# Nanobody variants against a bacterial DUF1508 domain-containing protein

Target, a bacterial DUF1508 domain-containing protein (possibly one domain of it): MTVGREVLSEEQASPNYRVRLVRWRRTGEESWEVIDANSRVAVATGLSHREEALRIVRGWERLSQRIPGGLEGHIVPH

Starting nanobody, numbered sequentially along the chain: DVQLVESGGGLVQAGGSLRVSCAASGRGISRMTMGWFRQAPGKEREFVAAILMVVGSTYYADSVKGRFTISRDSAKNTVYLQMNSLKPEDTAVYYCAATPRFSKDGYYRESFYSYWGQGTQVTVSS

This is the structural model for those sequences.
Amino acid sequence: MTVGREVLSEEQASPNYRVRLVRWRRTGEESWEVIDANSRVAVATGLSHREEALRIVRGWERLSQRIPGGLEGHIVPH
Amino acid sequence: DVQLVESGGGLVQAGGSLRVSCAASGRGISRMTMGWFRQAPGKEREFVAAILMVVGSTYYADSVKGRFTISRDSAKNTVYLQMNSLKPEDTAVYYCAATPRFSKDGYYRESFYSYWGQGTQVTVSS
């Protein structure tokens, strides 16, 4: 049995990013995550507040508008 | 591909100051978490400081808080580590590292970083 986390909420925060709140079963701790909407990989994790996640999303979206989904996208480890 | 080149290391007296730099080249530097690690002879590499390039948030190891400052020049894709009040215990090779993600629980771990520079030697004499 692996210690899991529960997704408490998730929303599309921008064209390329979702934000979600998770709760870790082992500790009961909650944290916000930024998800790359295309790859579905969590690209920012452990954030204490929704506003931290949104600030990151806004910054990363601003960079993406030059090349949407292109060369400045996240490199997702296989 | 991403390349990181550190510079600015040298010999400095205890109590002195030194600034090291990391010039990054490649795609996506603006989206990265950039960090400094250091390794003293015979010791494991340890976390020093990190910065999330997109928003400028900074993070420090307890041993350097109040003495070291990490900063960025986003236009030049360069990260700096200003080291003040240096102690002989700060003697180490300082490495720049980068990764295209962020984690508040991961930024201090070596395994979180995908790209590494060659290091620059900082020596603090007593």

All structures and outcomes here are computed predictions, and none has been tested at the bench.

Variant 1, R27I/K104W. The binder's Arg27, in CDR1, has no steady target contact. Its Lys104, in CDR3, pairs backbones with target Thr45, rests on Gly46 and forms a salt bridge with Glu52. The variant ranks far lower than the starting design, which remains the running best. No reliable complex emerges. Tryptophan cannot make the salt bridge, a plausible cause, though R27I may contribute.

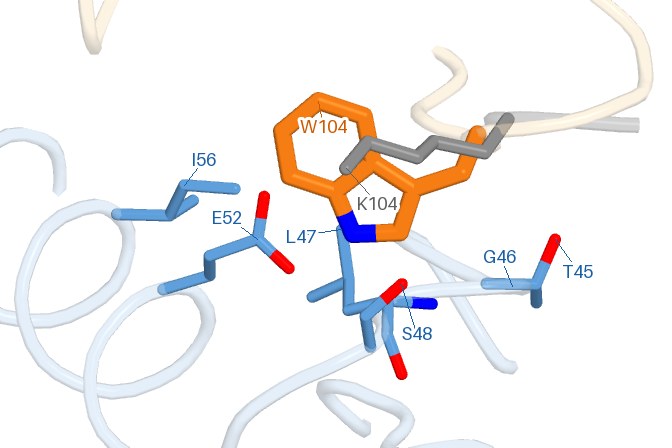
K104W laid onto the earlier pose, with the old side chain gray, the new one orange and target residues, including Thr45, Gly46 and Glu52, blue. Dashes in these pictures mark polar contacts in a single prediction; only those that persist from model to model count as bonds in the text.

Variant 2, V55P/F102W. Val55 in CDR2 lies against Arg55 and Ile56 of the target helix. Phe102 in CDR3 makes backbone hydrogen bonds with target Val43 and Thr45 and touches Ala44 and Leu47. This pair ranks far lower. The binder shifts, Pro55 only grazes the helix, and Trp102 keeps the backbone bonds but loses Leu47. The salt bridge to target Glu52 also breaks. The larger ring may fit poorly, or proline may distort CDR2.

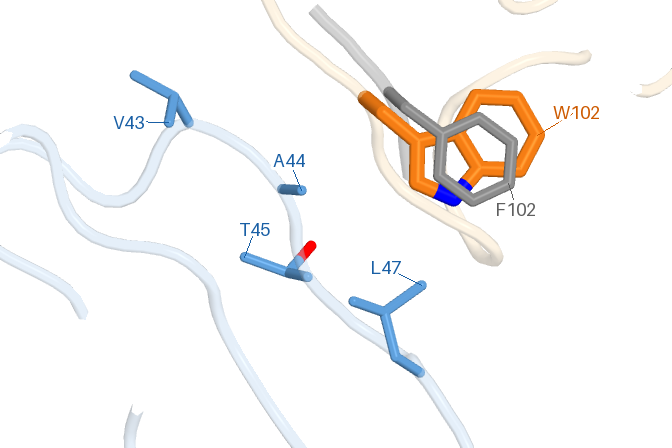
F102W beside target Val43, Ala44, Thr45 and Leu47.

Variant 3, R31Y/S103H. Arg31 in CDR1 hydrogen-bonds to target Tyr17, Ser64 and, through its backbone, Trp60, and also touches Leu63 and Gly73. Ser103 in CDR3 hydrogen-bonds to target Thr45. The result ranks lower. His103 still bonds to Thr45, while Tyr31 lies against target Trp60, Leu63, Gly73 and His74 without hydrogen bonds. Binder Phe102 also loses target Ala44, so the cost could arise in either loop.

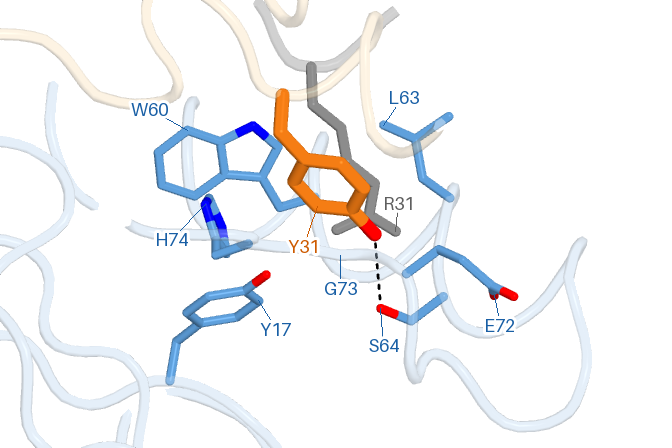
R31Y among target Tyr17, Trp60, Leu63, Ser64, Gly73 and His74.

Variant 4, S57L. Ser57 in CDR2 only brushes target Arg55. Leucine here ranks lower. It makes no closer contact, and binder Val55 loses its packing against target Ile56. A hydrophobic side chain probably gains little beside this charged residue while unsettling the neighboring contact.

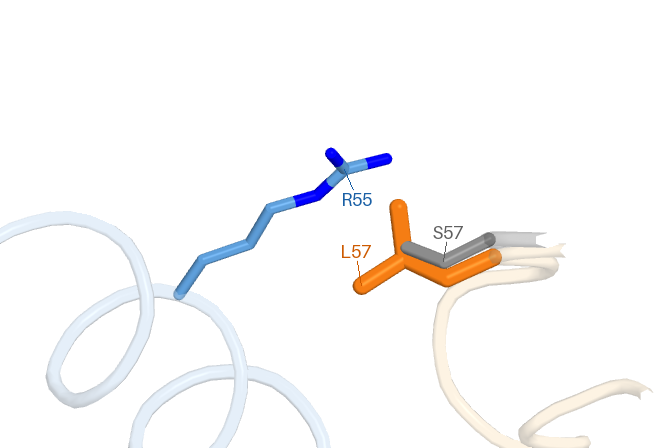
S57L next to target Arg55.

Variant 5, F102W/S103R. The binder's Phe102 and Ser103 both hydrogen-bond to target Thr45, and Phe102 also contacts Val43, Ala44 and Leu47. Replacing both gives a design that ranks far lower. Its placement on the target is uncertain. Two larger side chains may crowd a stretch where the backbones need to lie close together.

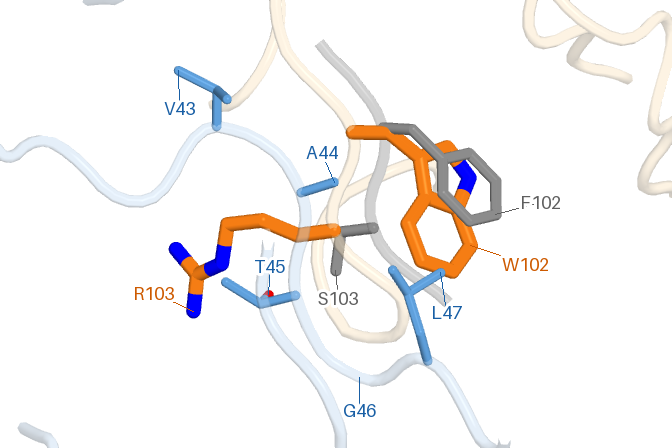
F102W/S103R along the target loop from Val43 to Leu47.

Variant 6, S57E. The binder's Ser57 is in marginal contact with target Arg55. With glutamate, the design ranks about level with the running best, and the replacement is not kept. Glu57 forms a salt bridge with Arg55, and binder Pro100 and Ser114 reach target Pro77, but binder Val55 loses target Ile56. The gains and the loss may cancel, and salt bridges at an interface's edge often add little because water competes for the charges.

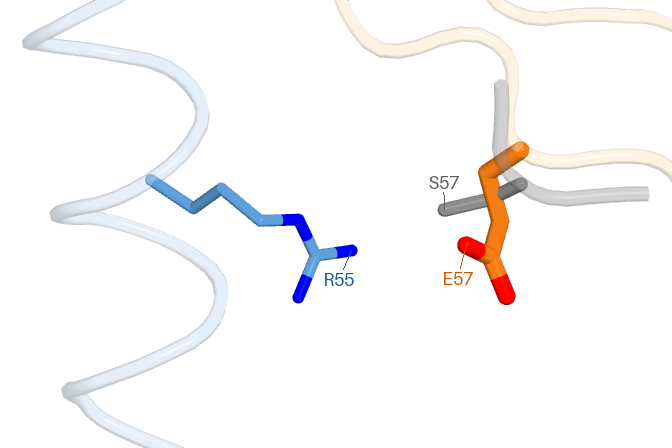
S57E next to target Arg55.

Variant 7, L52F/V54R. Both residues belong to CDR2 and face the target helix, Leu52 at Ile56 and Val54 at Gly59 and Trp60. The variant ranks far lower and has no dependable pose. Glycine lets a partner approach a helix closely, so a long, charged arginine may find no room there. The added bulk at binder position 52 could also matter.

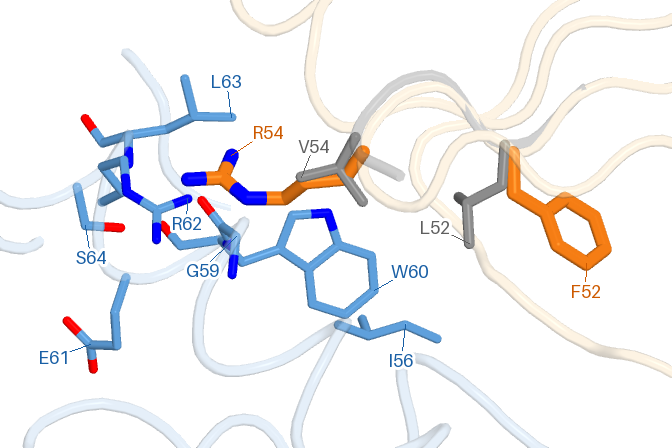
L52F/V54R laid onto the earlier pose, near target Ile56, Gly59, Trp60 and Leu63.

Variant 8, R31S/K104H. Binder Arg31 bonds to target Tyr17, Trp60 and Ser64, and binder Lys104 pairs with target Glu52. This combination ranks far lower. The prediction settles on no clear binding mode. Serine lacks arginine's reach and histidine is mostly uncharged, so two separate anchors may be weakened at once.

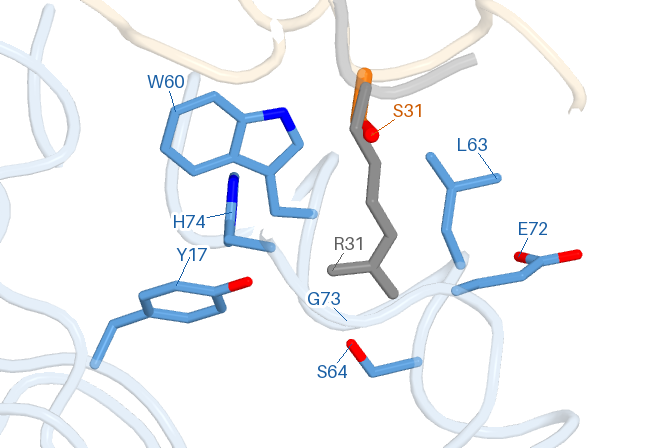
R31S laid onto the earlier pose, near target Tyr17, Trp60, Leu63 and Ser64.

Variant 9, V55E/K104N. Binder Val55 covers target Arg55 and Ile56, while binder Lys104 meets target Thr45, Gly46 and Glu52. The design ranks far below the running best, with no trustworthy complex to inspect. Likely costs are a charge placed against hydrophobic Ile56 and the removal of Glu52's positive partner.

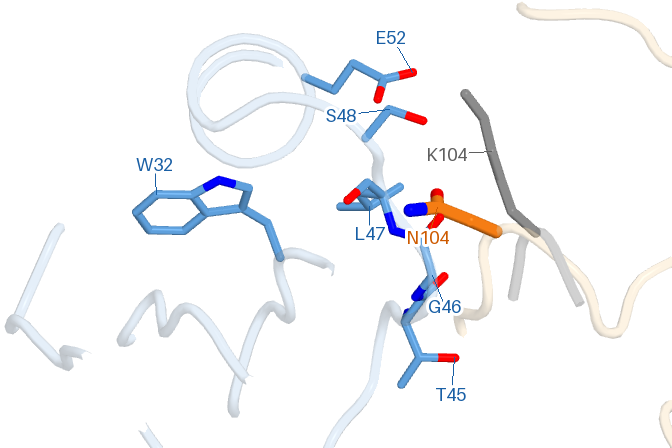
K104N laid onto the earlier pose, near target Thr45, Gly46 and Glu52.

Variant 10, S103T/Y115T. In CDR3, Ser103 hydrogen-bonds to target Thr45, and Tyr115 has no lasting target contact. The pair ranks far lower. The binder cannot be placed reliably, so contacts offer no explanation. Threonine's extra methyl group might crowd position 103, or Tyr115 might support the shape of CDR3.

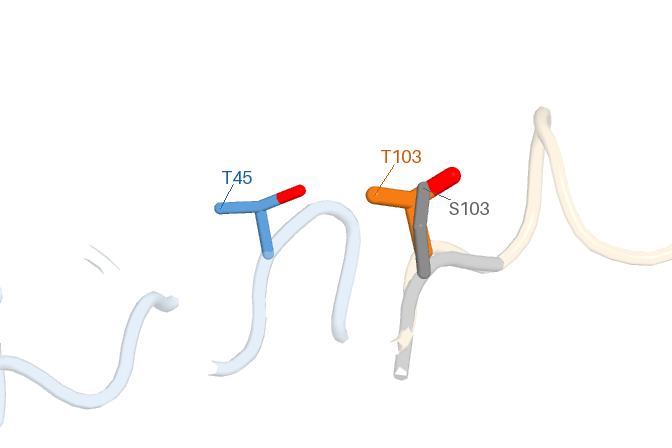
S103T beside target Thr45.

Variant 11, R31H/F102S. Binder Arg31 sits among target Tyr17, Trp60, Leu63 and Ser64, and binder Phe102 lies against target Ala44 and Leu47. This variant ranks far lower. It yields no convincing pose. Serine probably leaves the phenyl ring's space empty, and histidine may not reach arginine's hydrogen-bond partners.

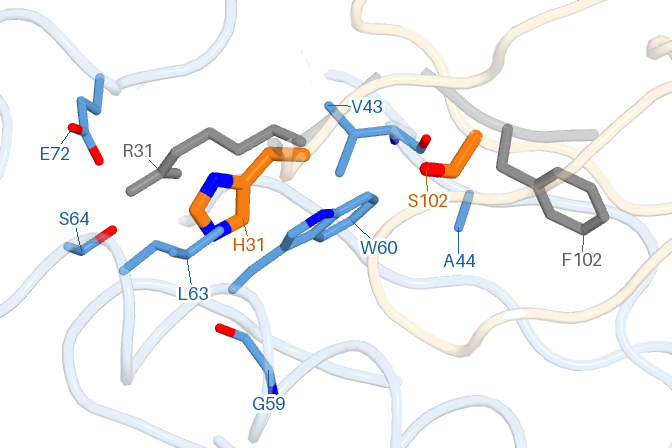
R31H/F102S laid onto the earlier pose, near target Val43, Ala44, Trp60, Leu63 and Ser64.

Variant 12, R31W/G106R. Binder Arg31 combines hydrogen bonds to target Tyr17, Trp60 and Ser64 with packing around Leu63 and Gly73. Gly106 in CDR3 has no steady partner on the target. The design ranks higher and becomes the running best, carrying both replacements forward. Trp31 gives up the hydrogen bonds but keeps the packing and extends it to target Ile67 and His74. Binder Pro100 and Tyr115 gain target Pro77. Broader nonpolar contact may explain the rise, although Arg106, still without a steady contact, could act through charge or loop shape.

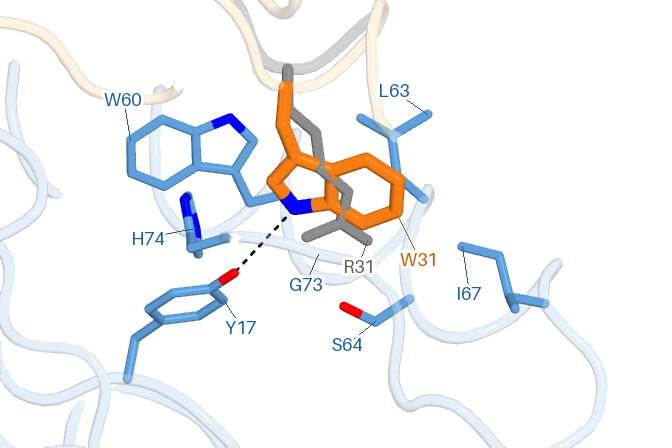
R31W among target Tyr17, Trp60, Leu63, Ser64, Ile67 and His74.

Variant 13, W31K/R101F. Binder Trp31 spreads over target Trp60, Leu63, Ser64, Ile67, Gly73 and His74, while Arg101 in CDR3 touches only target Val43. This pair ranks higher, and both replacements enter the running best. Lys31 loses Ile67 but restores the hydrogen bonds to target Tyr17, Trp60 and Ser64 and adds one to the Gly73 backbone. Phe101 reaches target Val76 and Pro77 as well as Val43. An aromatic ring plausibly suits that nonpolar patch, but its share cannot be separated from the lysine's.

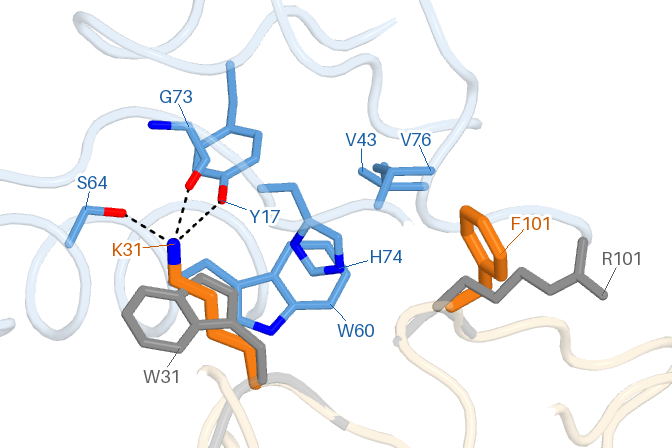
W31K/R101F with target Tyr17, Val43, Trp60, Ser64, Gly73 and Val76.

Variant 14, V54F/F101L. In the running best, binder Val54 touches target Gly59, Trp60 and Leu63, and binder Phe101 covers target Val43, Val76 and Pro77. The variant ranks far lower. Phe54 trades Gly59 and Leu63 for target Ile56, and Leu101 misses Pro77. Binder Leu52 and Phe102 lose target Ile56 and Ala44, respectively. The ring at position 54 may be too large, displacing Leu52 from the helix.

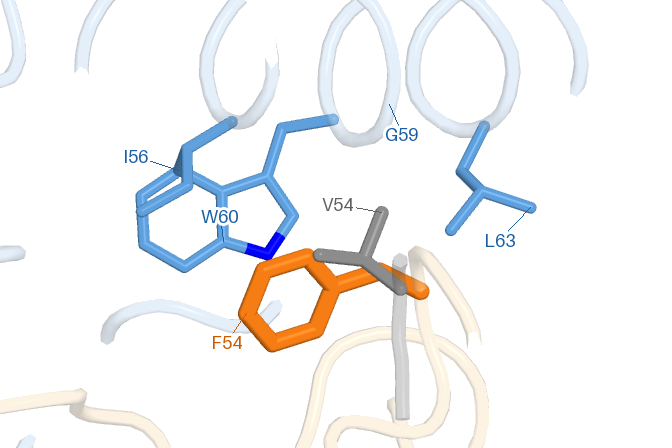
V54F against target Ile56, Gly59, Trp60 and Leu63.

Variant 15, V54Y. Binder Val54 nestles against target Gly59, Trp60 and Leu63. On its own, this replacement ranks far lower. Tyr54 contacts target Ile56 and Trp60 and leaves Gly59 and Leu63, just as phenylalanine does. With no second edit involved, this is the clearest sign that the helix surface near Gly59 prefers a compact side chain.

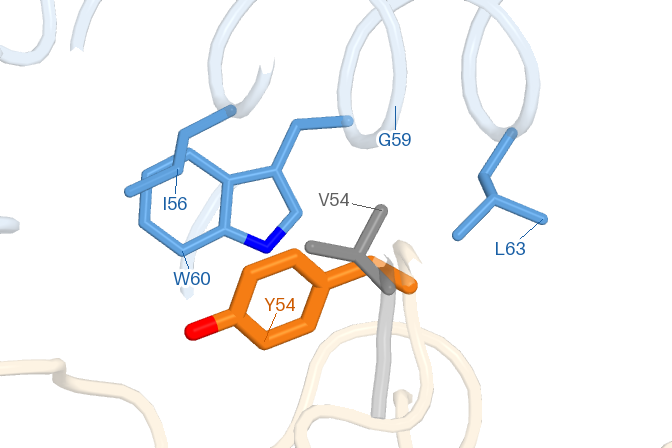
V54Y against target Ile56, Gly59, Trp60 and Leu63.

Variant 16, F102I/K104W. The binder's Phe102 and Lys104 both pair with the backbone of target Thr45, the first also touching Ala44 and Leu47 and the second Gly46 and Glu52. The resulting design ranks far lower and lacks a well-defined pose. Branched isoleucine may fill the ring's space poorly, and tryptophan offers Glu52 no charge.

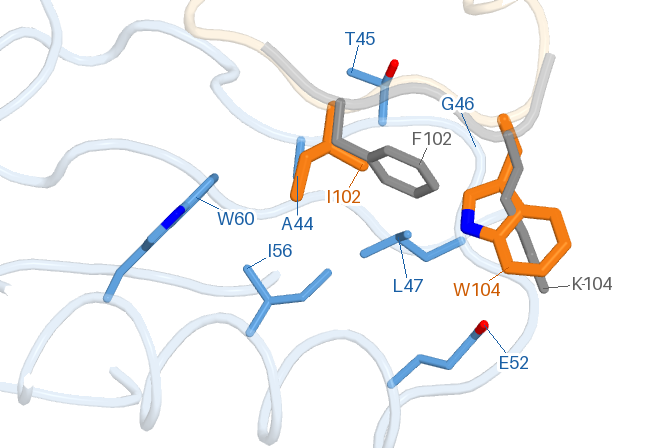
F102I/K104W near target Ala44, Thr45, Gly46, Leu47 and Glu52.

Variant 17, F102Y/K104S. Alongside their backbone bonds, binder Phe102 contacts target Ala44 and Leu47, and binder Lys104 makes the salt bridge to target Glu52. These replacements rank far lower. The backbone pairing survives, and Ser104 adds a hydrogen bond to the backbone of target Gly46, but the salt bridge is gone. Tyr102 leaves Leu47 for target Ile56 and Trp60, and binder Val55 takes over from Leu52 in touching Ile56. Backbone pairing alone therefore seems insufficient without suitable side chains.

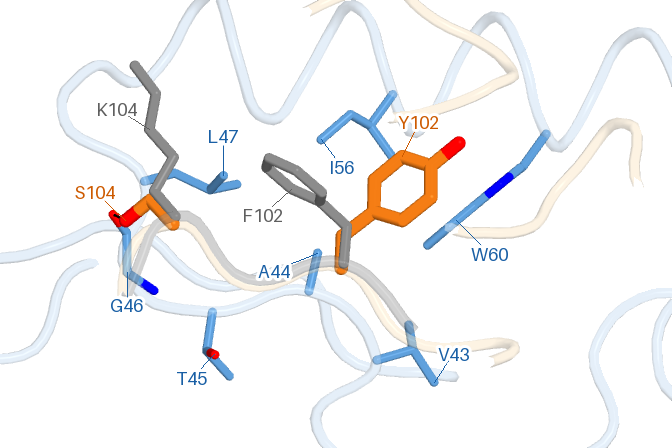
F102Y/K104S with target Val43 to Leu47, Ile56 and Trp60.

Variant 18, D105N. Asp105 in CDR3 makes only a glancing contact with target Gly46. Asparagine ranks higher and joins the running best. Its own contact is just as faint, though binder Val55 regains its packing against target Ile56. The local contacts do not explain the gain. Removing a negative charge beside binder Lys104 may ease the approach to target Glu52.

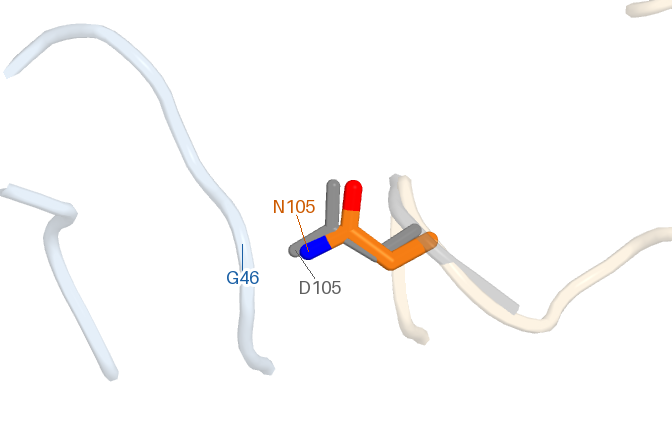
D105N beside target Gly46.

The best design overall is variant 18, which carries R31K/R101F/D105N/G106R relative to the start. It ranks far higher than the starting design, and its interface is predicted with confidence.

Final sequence: DVQLVESGGGLVQAGGSLRVSCAASGRGISKMTMGWFRQAPGKEREFVAAILMVVGSTYYADSVKGRFTISRDSAKNTVYLQMNSLKPEDTAVYYCAATPFFSKNRYYRESFYSYWGQGTQVTVSS

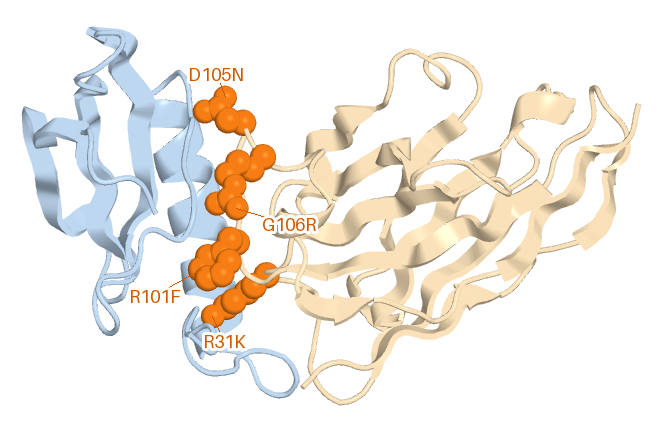
The whole final complex, with the target pale blue, the binder pale orange and the side chains that differ from the start as orange spheres.

The predictions favor a binder whose CDR3 pairs backbones with target Val43 and Thr45. In that stretch they favor phenylalanine at 102 against target Ala44 and Leu47, a small hydrogen-bonding serine at 103, and a positive lysine at 104 facing target Glu52. Every variant that alters these three ranks lower, although each carries two replacements. Next to them, neutral asparagine is preferred to aspartate at 105. Phenylalanine at 101 appears to suit target Val43 and Val76, while the value of binder Arg106 is unresolved.

Along the target helix, the predictions favor keeping the binder's aliphatic Leu52, Val54 and Val55, with Ser30 resting on target Leu63. Binder position 31 seems to need a side chain large enough to cover target Trp60, Leu63 and Ser64, whether through tryptophan's broad face or through the long chain and hydrogen bonds of lysine or arginine. The predictions argue against bulk at binder position 54, leucine at 57, resizing the side chains at 102 and 103, and removing the charge at 104.